The binder covered a surface of helix, strands and loops on Ribonuclease P protein component 2, from an Archaeoglobi archaeon. It was a nanobody, with three variable loops (CDR1 to CDR3) on a supporting framework. All structures and binding effects described here were computed, and none was measured.

Target sequence: MKDERFRYLAIRIHSQEEIGEEEFARELWSSAYSLFGDLGVSRINLKLIRYSYPFAVVRCSHTSVEMLRSSLACMKEVNGKELCVQVLGISGTIKTAIEKFIQKRLSELGKAENHMSS

Starting nanobody: EVQLVESGGGLVQPGGSLRLSCAASGRMRKMMMSAWFRQAPGQEREFVAGILDANFAELYADSVRGRFTNSRDNSKNTLYLQMNSLRAEDTAVYYCAALWVPDMSLGSYSYAEYYWGQGTLVTVSS

Predicted complex (target, then binder):
Amino acid sequence: MKDERFRYLAIRIHSQEEIGEEEFARELWSSAYSLFGDLGVSRINLKLIRYSYPFAVVRCSHTSVEMLRSSLACMKEVNGKELCVQVLGISGTIKTAIEKFIQKRLSELGKAENHMSS
Amino acid sequence: EVQLVESGGGLVQPGGSLRLSCAASGRMRKMMMSAWFRQAPGQEREFVAGILDANFAELYADSVRGRFTNSRDNSKNTLYLQMNSLRAEDTAVYYCAALWVPDMSLGSYSYAEYYWGQGTLVTVSS
């Protein structure tokens, strides 16, 4: 327990529709099982830490980052809704995942793509 | 159409306080993300504060952390920014922004993107 190390992936979900937390989680776990089986999924030590569409923070064991990346990359559809998951960054803490990657992405979206109210 | 209208700007002395409001109206299914940005003359627009939702995070630029508090009243579709301990460097036009998801029941698509108000000027000067 004390020696276990985690990594936190900050992600952005791209979809034409809102993806709910529960349906996203089910599909993420399904993707991981499909790719890696029961033993592989056990090694990932996967947990959905934060979720607010379009952003989330997902945890894995520090040795399983590439397995989690693959599971996210293979998610193409949730309950008939198309999606694409983008990894914004990886950190050793939840705070850094949120502040460095998600907040930075929000700042960049505000600068790069504007739509004036009318 | 989504409309955002900011109010509450003005002239204030250093150390003072202002409360900005942003009224959101129009046809939107859900406001997923609300944020405040600001732009000083000759500067790029910068992120100030944001709310994803109450259970995810409240986000603040380092320059305002501890002095500004954002909030949202969903029953009134209104965003607030409480600005305390104002400094001269806080002088800027403040914009509210909302990230929203299109109403798919209307049979059209649009990408999630920020919608912006016209801004309210905050001047912090002696």
């Amino acid at each position: 327990m004390k020696d276990e190390r985690f990594r936190y992936l900050a992600i952005r979900i791209h979809s034409q529709e809102e993806i709910g937390e529960e349906e996203f989680a089910r599909e993420l776990w399904s993707s991981a099982y499909s790719l890696f089986g029961d033993l592989g999924v056990s090694r990932i030590n996967l947990k959905l830490i934060r979720y607010s569409y379009p952003f989330a923070v997902v945890r894995c064991s520090h040795t399983s980052v590439e397995m989690l990346r693959s599971s996210l990359a293979c998610m193409k559809e949730v309950n008939g809704k198309e999606l694409c998951v983008q990894v914004l960054g990886i950190s050793g803490t939840i705070k850094t995942a949120i502040e460095k990657f998600i907040q930075k992405r929000l700042s960049e979206l505000g600068k790069a793509e504007n739509h004036m109210s009318s | 159409e989504v409309q955002l209208v900011e109010s509450g700007g003005g002239l204030v002395q250093p150390g003072g306080s202002l409360r900005l409001s942003c009224a959101a109206s129009g046809r939107m299914r859900k406001m997923m993300m609300s944020a405040w940005f600001r732009q000083a003359p000759g500067q790029e627009r910068e992120f100030v504060a944001g709310i994803l939702d109450a259970n995810f995070a409240e986000l603040y630029a380092d320059s305002v952390r501890g002095r500004f508090t954002n909030s949202r009243d969903n029953s009134k579709n209104t965003l607030y920014l409480q600005m305390n301990s104002l400094r001269a460097e806080d002088t800027a036009v403040y914009y509210c922004a909302a990230l929203w998801v299109p109403d798919m029941s209307l049979g059209s698509y649009s990408y999630a993107e920020y919608y912006w108000g016209q801004g309210t000027l905050v001047t912090v000067s002696s």

Residues are numbered sequentially along each chain, not by an antibody scheme, and every change was in the binder. At the outset, CDR2 lay against a target strand and the helix residues Ile98 and Ile102, with Phe56 wedged among them. The framework leaned on the helical stretch further along, while CDR1 and CDR3 reached the target loops around Gln16 and Tyr53. Each mutant was built on the running best, initially this design, and compared with it.

The first mutant, p.Leu99Ile with p.Tyr111His in CDR3, ranked lower. Leu99 had rested on target Pro54 and Tyr111 on target Gln16. Isoleucine branches closer to the backbone and histidine offers a smaller ring, so either might have loosened the fit, but no reliable pose emerged to show which.

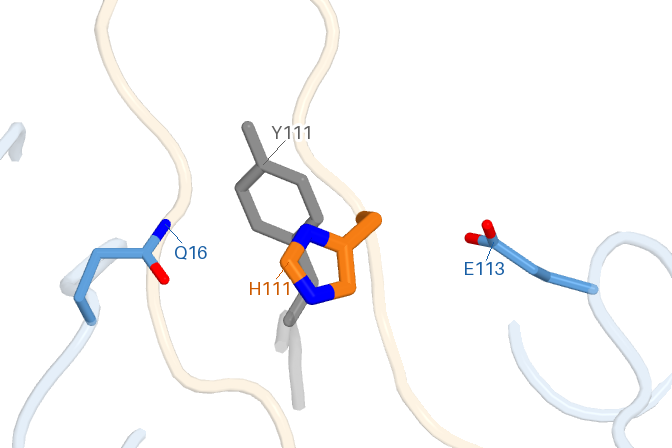
The p.Tyr111His change, overlaid on the earlier pose near target Gln16 and Glu113, with the old side chain gray, the new one orange and target residues blue. Dashes in these pictures mark polar contacts in a single prediction; the discussion ignores those that don't recur across predictions.

Pairing p.Leu99Met with p.Ser110Gln, also in CDR3, was predicted to be deleterious. The flexible methionine touched target Leu109 instead of Pro54. Gln110 kept none of serine's faint contact with target Gln16, and neighboring Tyr111 lost that residue too, suggesting a less settled loop.

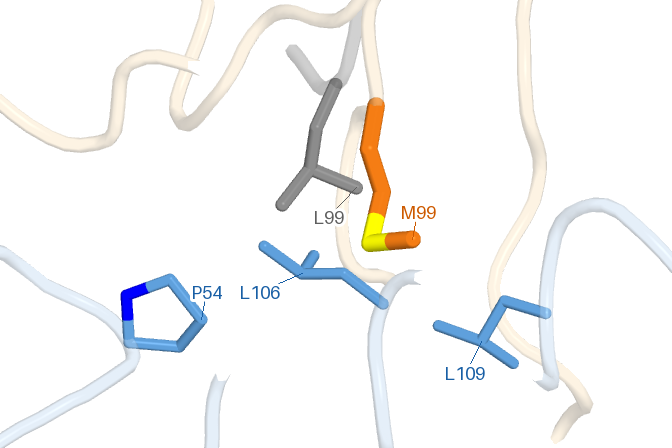
The p.Leu99Met change with target Pro54, Leu106 and Leu109.

With p.Leu52Val in CDR2 and p.Glu113Leu and p.Tyr114Glu in CDR3, the design ranked worse. It could not be placed with confidence. Binder Glu113 had no stable partner, but Leu52 had met target Phe55 and Tyr114 target Leu109. Shortening one side chain and charging the other plausibly weakened these hydrophobic contacts.

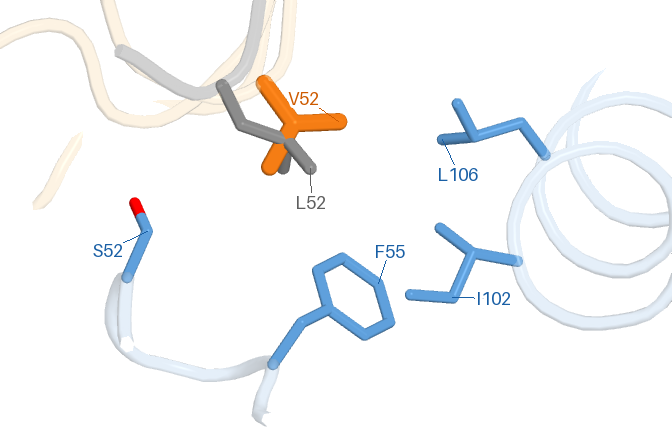
The p.Leu52Val change with target Ser52, Phe55, Ile102 and Leu106.

The combination of p.Met32Asn and p.Met33Val in CDR1 with p.Ser108Leu in CDR3 ranked higher and became the running best. Met32 had lain against target Glu18 and Tyr53, whereas Asn32 hydrogen-bonded to the Tyr53 backbone. Val33 kept methionine's contact with target Leu106 and added Phe55, a good match for a compact nonpolar group. Position 108 had no lasting contact either way. The pose shifted: Leu52 reached target Ser52 and Tyr114 bonded to the backbone of target Leu106, while Leu99 left target Pro54 and Tyr111 left target Gln16. No single change could take the credit.

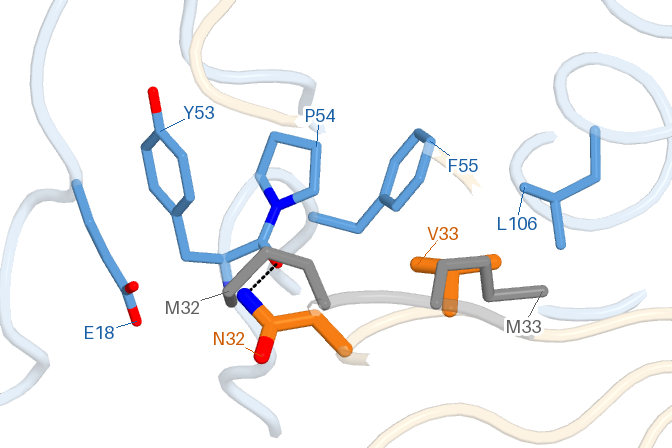
The p.Met32Asn and p.Met33Val changes with target Glu18, Tyr53, Phe55 and Leu106.

Next came p.Leu52Tyr and p.Phe56Gln in CDR2 with p.Tyr114His in CDR3, which ranked far lower. No dependable pose remained. Phe56 had contacted target Arg50, Tyr51, Ser52, Phe55, Ala56, Ile98 and Ile102, a partly oily site that glutamine would probably fill poorly. Tyrosine may also have crowded Leu52's place by target Phe55, and histidine may have fallen short of Tyr114's helix contacts.

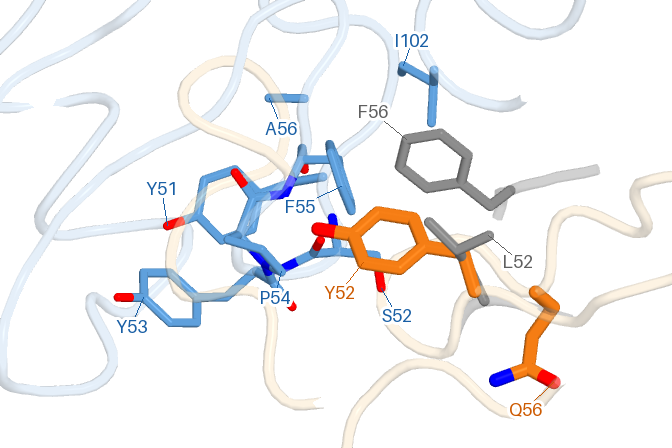
The p.Phe56Gln and p.Leu52Tyr changes, overlaid on the earlier pose near target Tyr51, Ser52, Phe55 and Ile102.

A mutant carrying p.Asn55Ile and p.Ala57Tyr in CDR2 and p.Ser110Ala in CDR3 was superior by the score and was carried forward. Ala57 had only grazed target Ile98; tyrosine lay against Ile98 and Glu99 and hydrogen-bonded to the latter, using both its ring and its hydroxyl. Ile55 traded a backbone hydrogen bond to target Arg50 for packing against Arg50 and Ser52. Position 110 stayed marginal, so CDR2 seemed the likelier source of the gain. Nearby, Leu52 moved from target Ser52 and Phe55 to Ile102, Ala54 met target Ser52, and Phe56 left target Arg50.

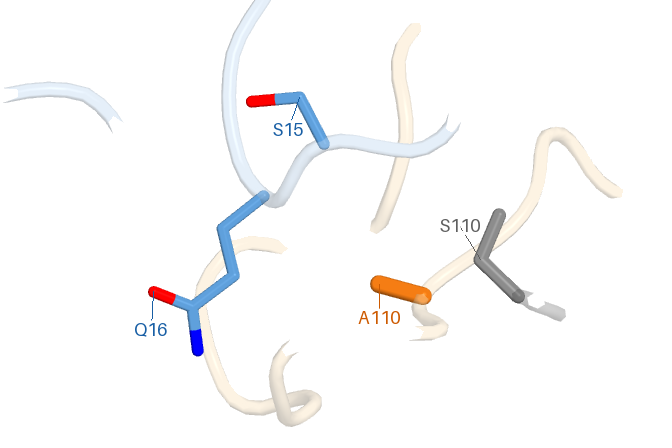
The p.Ser110Ala change near target Ser15 and Gln16, with the old binder overlaid on the new pose.

Introducing p.Asn32Ile in CDR1 and p.Leu59Ile in CDR2 was expected to hurt badly. The binder's placement became uncertain. Isoleucine lacks the amide with which Asn32 could bond to the target Tyr53 backbone, and at position 59 its earlier branch may have fitted target Gln103 less well than leucine did.

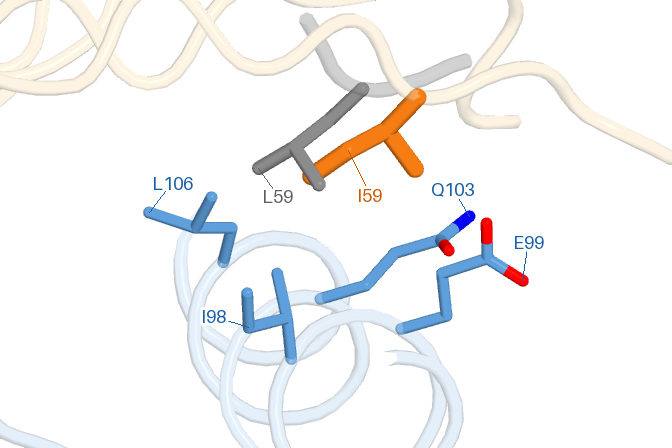
The p.Leu59Ile change with target Ile98, Glu99, Gln103 and Leu106.

The pair p.Tyr57Val in CDR2 and p.Leu106Ile in CDR3 ranked much worse, with no trustworthy pose. Binder Leu106 had merely brushed target Gln16, so the likelier cost was at position 57, where valine lacked both the reach and the hydroxyl to engage target Glu99.

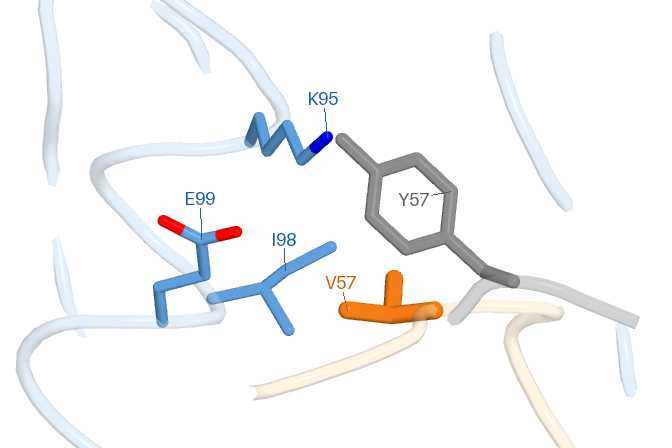
The p.Tyr57Val change with target Lys95, Ile98 and Glu99.

Within CDR3, p.Gly107Asp and p.Tyr109Arg were predicted to be strongly deleterious. The model found no convincing placement. Gly107 had no regular partner, though glycine can permit turns that other residues resist. Tyr109 had lain against target Cys84, which would probably suit a ring better than a charge.

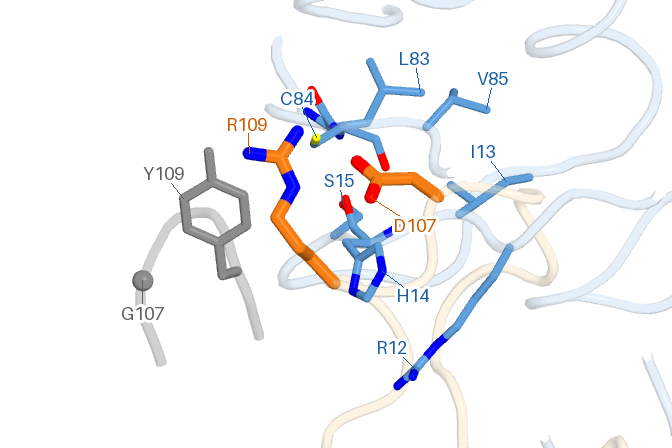
The p.Tyr109Arg and p.Gly107Asp changes, overlaid on the earlier pose near target Arg12, His14 and Cys84.

When p.Tyr57Val in CDR2 was joined by p.Pro102Met and p.Leu106Met in CDR3, the mutant ranked far lower. Here a pose survived, and Val57 only skimmed target Ile98, with the Glu99 bond gone. Met102 exchanged proline's contact with target Gln16 for a slight one with Glu18, and Met106 found no stable partner. New contacts from binder Glu113 and Trp116 to target Glu113 evidently did not compensate.

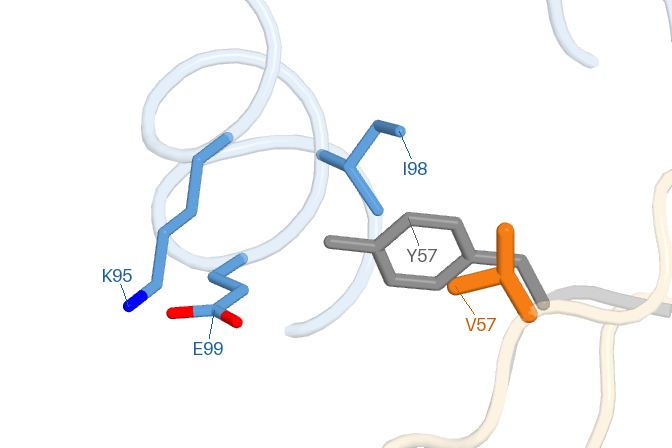
The p.Tyr57Val change with target Lys95, Ile98 and Glu99.

Combining p.Ala54Gly and p.Leu59Gly in CDR2 with p.Leu108Glu in CDR3 was far inferior by the score. No pose could be trusted. The glycines removed side chains that had met target Ser52 and Gln103, respectively, and may have made CDR2 floppier. Leu108 had no consistent target contact to lose.

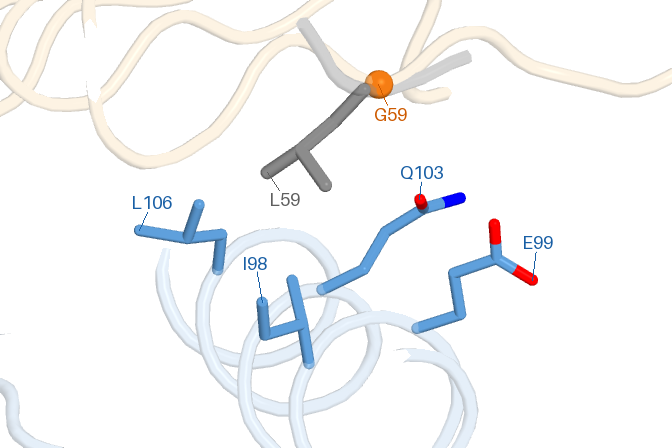
The p.Leu59Gly change with target Ile98, Glu99, Gln103 and Leu106.

A mutant with p.Ala54Gly in CDR2 and p.Leu106Gly and p.Tyr114Phe in CDR3 ranked lower. Gly54 made a backbone hydrogen bond to target Ser52 in place of alanine's packing, and Gly106 lost leucine's light touch on target Gln16. Phe114 stayed against target Leu109 and Gly110 but, lacking a hydroxyl, gave up the bond to the target Leu106 backbone. Elsewhere, Asn32 and Ile55 gained contacts with the target strand, and Phe37 left target Ser107. These mixed shifts singled out no cause.

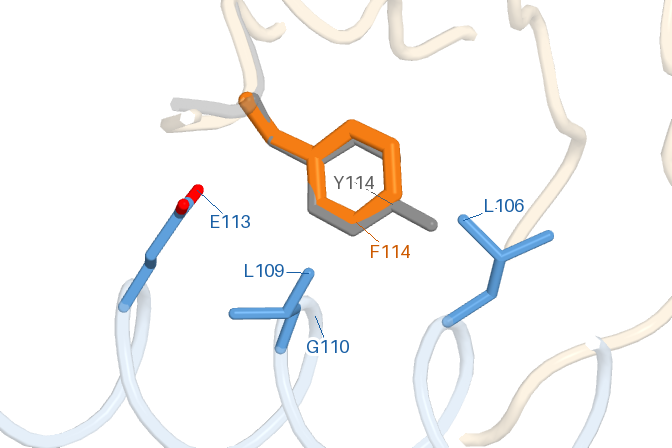
The p.Tyr114Phe change with target Leu106, Leu109, Gly110 and Glu113.

Together, p.Asp53Ala in CDR2 and p.Leu99Asp and p.Val101Leu in CDR3 were expected to hurt greatly. The pose was no longer well defined. Leu99, by then touching target Pro54 and Leu109, occupied a nonpolar spot where aspartate would be costly to bury. Asp53 had been only loosely near target Ser52, while leucine may have been too bulky for Val101's place by target Glu18 and Tyr53.

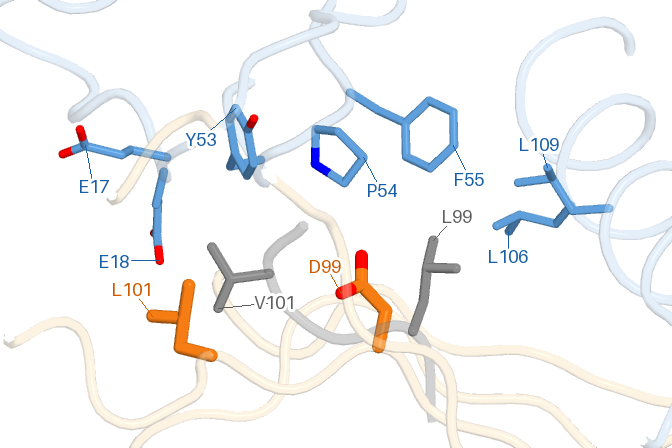
The p.Leu99Asp and p.Val101Leu changes, overlaid on the earlier pose near target Glu18, Tyr53, Pro54 and Leu109.

Replacing tyrosines through p.Tyr57Leu in CDR2 and p.Tyr111Leu and p.Tyr114Arg in CDR3 ranked far worse, leaving no credible pose. Leu57 could not supply the hydrogen bond to target Glu99, and Arg114 put a charge where a ring had covered target Leu109 and Gly110. Tyr111 had only grazed target Arg12 and His14, making its share harder to judge.

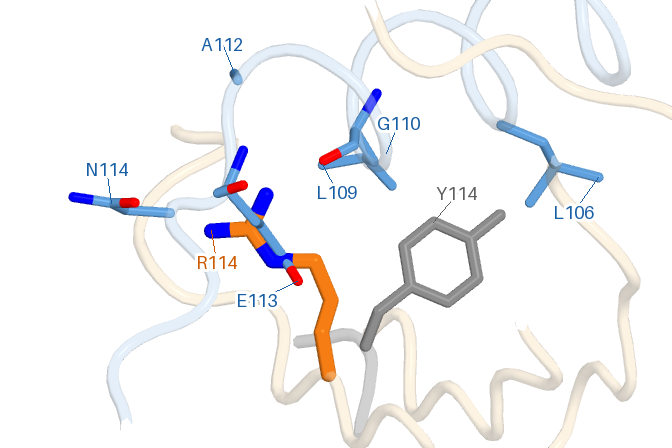
The p.Tyr114Arg change, overlaid on the earlier pose near target Leu106, Leu109, Gly110 and Glu113.

The CDR3 set p.Met104Ile, p.Ala112Pro and p.Glu113Gly ranked much lower and could not be positioned reliably. Met104 had touched target Glu17, Ala112 had just reached target Arg12, Pro54 and Leu109, and binder Glu113 had no settled contact. These modest contacts explained little; adjacent proline and glycine may have reshaped the loop.

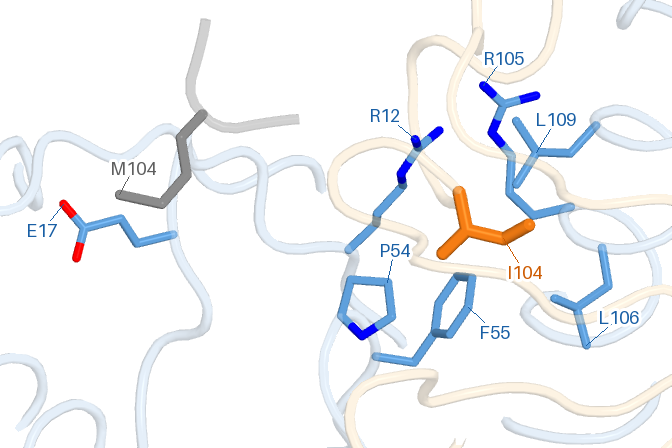
The p.Met104Ile change, overlaid on the earlier pose near target Arg12, Glu17 and Pro54.

For p.Leu52Lys in CDR2 with p.Val101Met and p.Met104Thr in CDR3, the prediction was strongly deleterious. Again the placement was unresolved. Lysine brought a charge to where Leu52 had met target Ile102, a probable mismatch. The longer Met101 and shorter Thr104 may also have disturbed contacts with target Glu18, Tyr53 and Glu17.

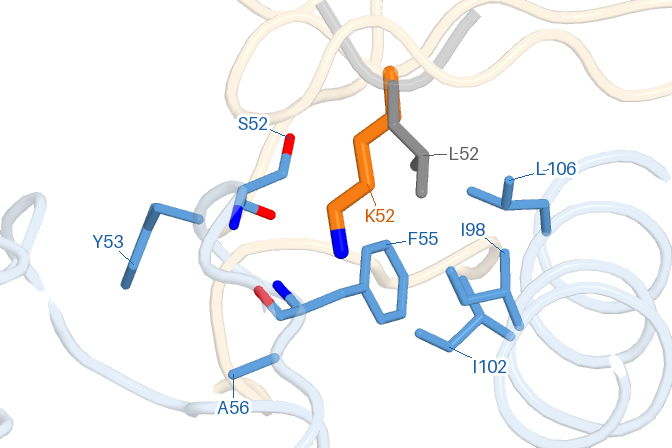
The p.Leu52Lys change, overlaid on the earlier pose near target Phe55, Ile98, Ile102 and Leu106.

Making p.Asn32Gly in CDR1 and p.Ala112Glu in CDR3 was predicted to be beneficial, and this mutant became the running best. Where alanine had hardly reached the target, Glu112 formed a salt bridge with target Arg12 and a hydrogen bond with His14. That charge match plausibly drove the gain. Gly32 only brushed target Ser52 and Tyr53, so Asn32's hydrogen bond had been dispensable in this setting. Ala54 gained a backbone bond to target Ser52, while Tyr57 stopped packing against target Glu99.

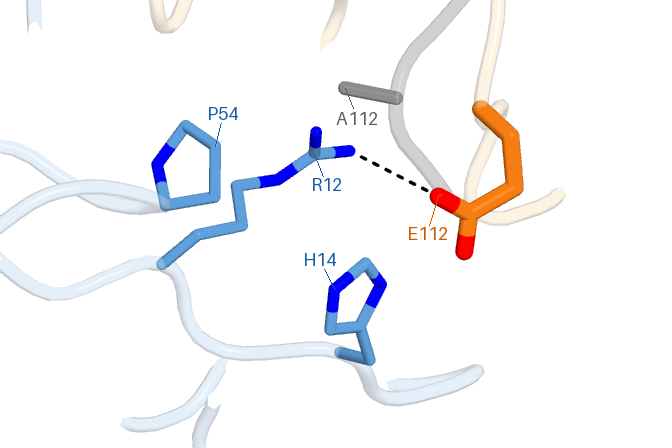
The p.Ala112Glu change with target Arg12, His14 and Pro54.

In CDR3, p.Val101Ser with p.Tyr114Phe ranked higher and was kept. Ser101 gave up valine's contact with target Glu18, and Tyr111 now lay against that residue and hydrogen-bonded to it, perhaps because the smaller serine made room. Phe114 again lacked the backbone bond but still covered target Leu106, Leu109 and Gly110. Phe47 gained target Leu106, Phe37 left target Ser107, and Pro102 left target Glu17 and Tyr53. Since p.Tyr114Phe had also appeared in a lower-ranked mutant, it seemed tolerated rather than clearly helpful.

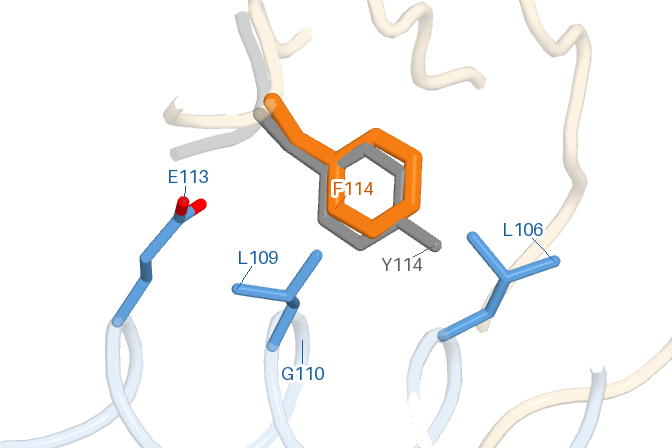
The p.Tyr114Phe change with target Leu106, Leu109, Gly110 and Glu113.

That mutant was the overall best, ranking far above the start with a confidently predicted interface. It carried p.Met32Gly, p.Met33Val, p.Asn55Ile, p.Ala57Tyr, p.Val101Ser, p.Ser108Leu, p.Ser110Ala, p.Ala112Glu and p.Tyr114Phe.

Final nanobody: EVQLVESGGGLVQPGGSLRLSCAASGRMRKMGVSAWFRQAPGQEREFVAGILDAIFYELYADSVRGRFTNSRDNSKNTLYLQMNSLRAEDTAVYYCAALWSPDMSLGLYAYEEFYWGQGTLVTVSS

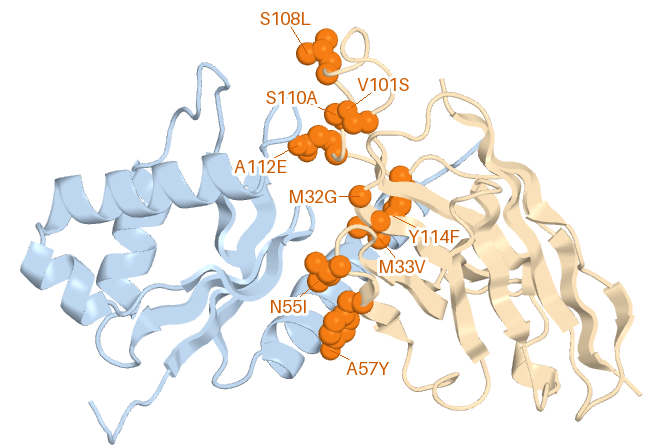
The whole final complex, with the target pale blue, the binder pale orange and side chains that differ from the start as orange spheres.

The predictions favored nonpolar cover for the target's Phe55 and its helix residues Ile102, Leu106, Leu109 and Gly110. The binder supplied this through a compact Val33, leucines at 52 and 99, an aromatic ring at 114, and framework Phe37, Phe47 and Trp116. Ile55 and Ala54 lined the target strand at Arg50 and Ser52, and Leu59 and Tyr60 held target Gln103. Around these contacts, the predictions favored matched polar groups: Tyr57 bonding to target Glu99, Tyr111 to target Glu18, and an acidic residue at 112 facing target Arg12 and His14. Small residues suited binder positions 32 and 101.

The predictions disfavored mutants that put charges at binder positions 52, 99 or 114, removed the ring at 57, replaced Leu52, Leu59 or Met104, or enlarged position 101. Replacing Phe56 also accompanied a large drop, although it was not among the final design's main contacts. Because every mutant combined changes, these preferences remained inferences from computed patterns.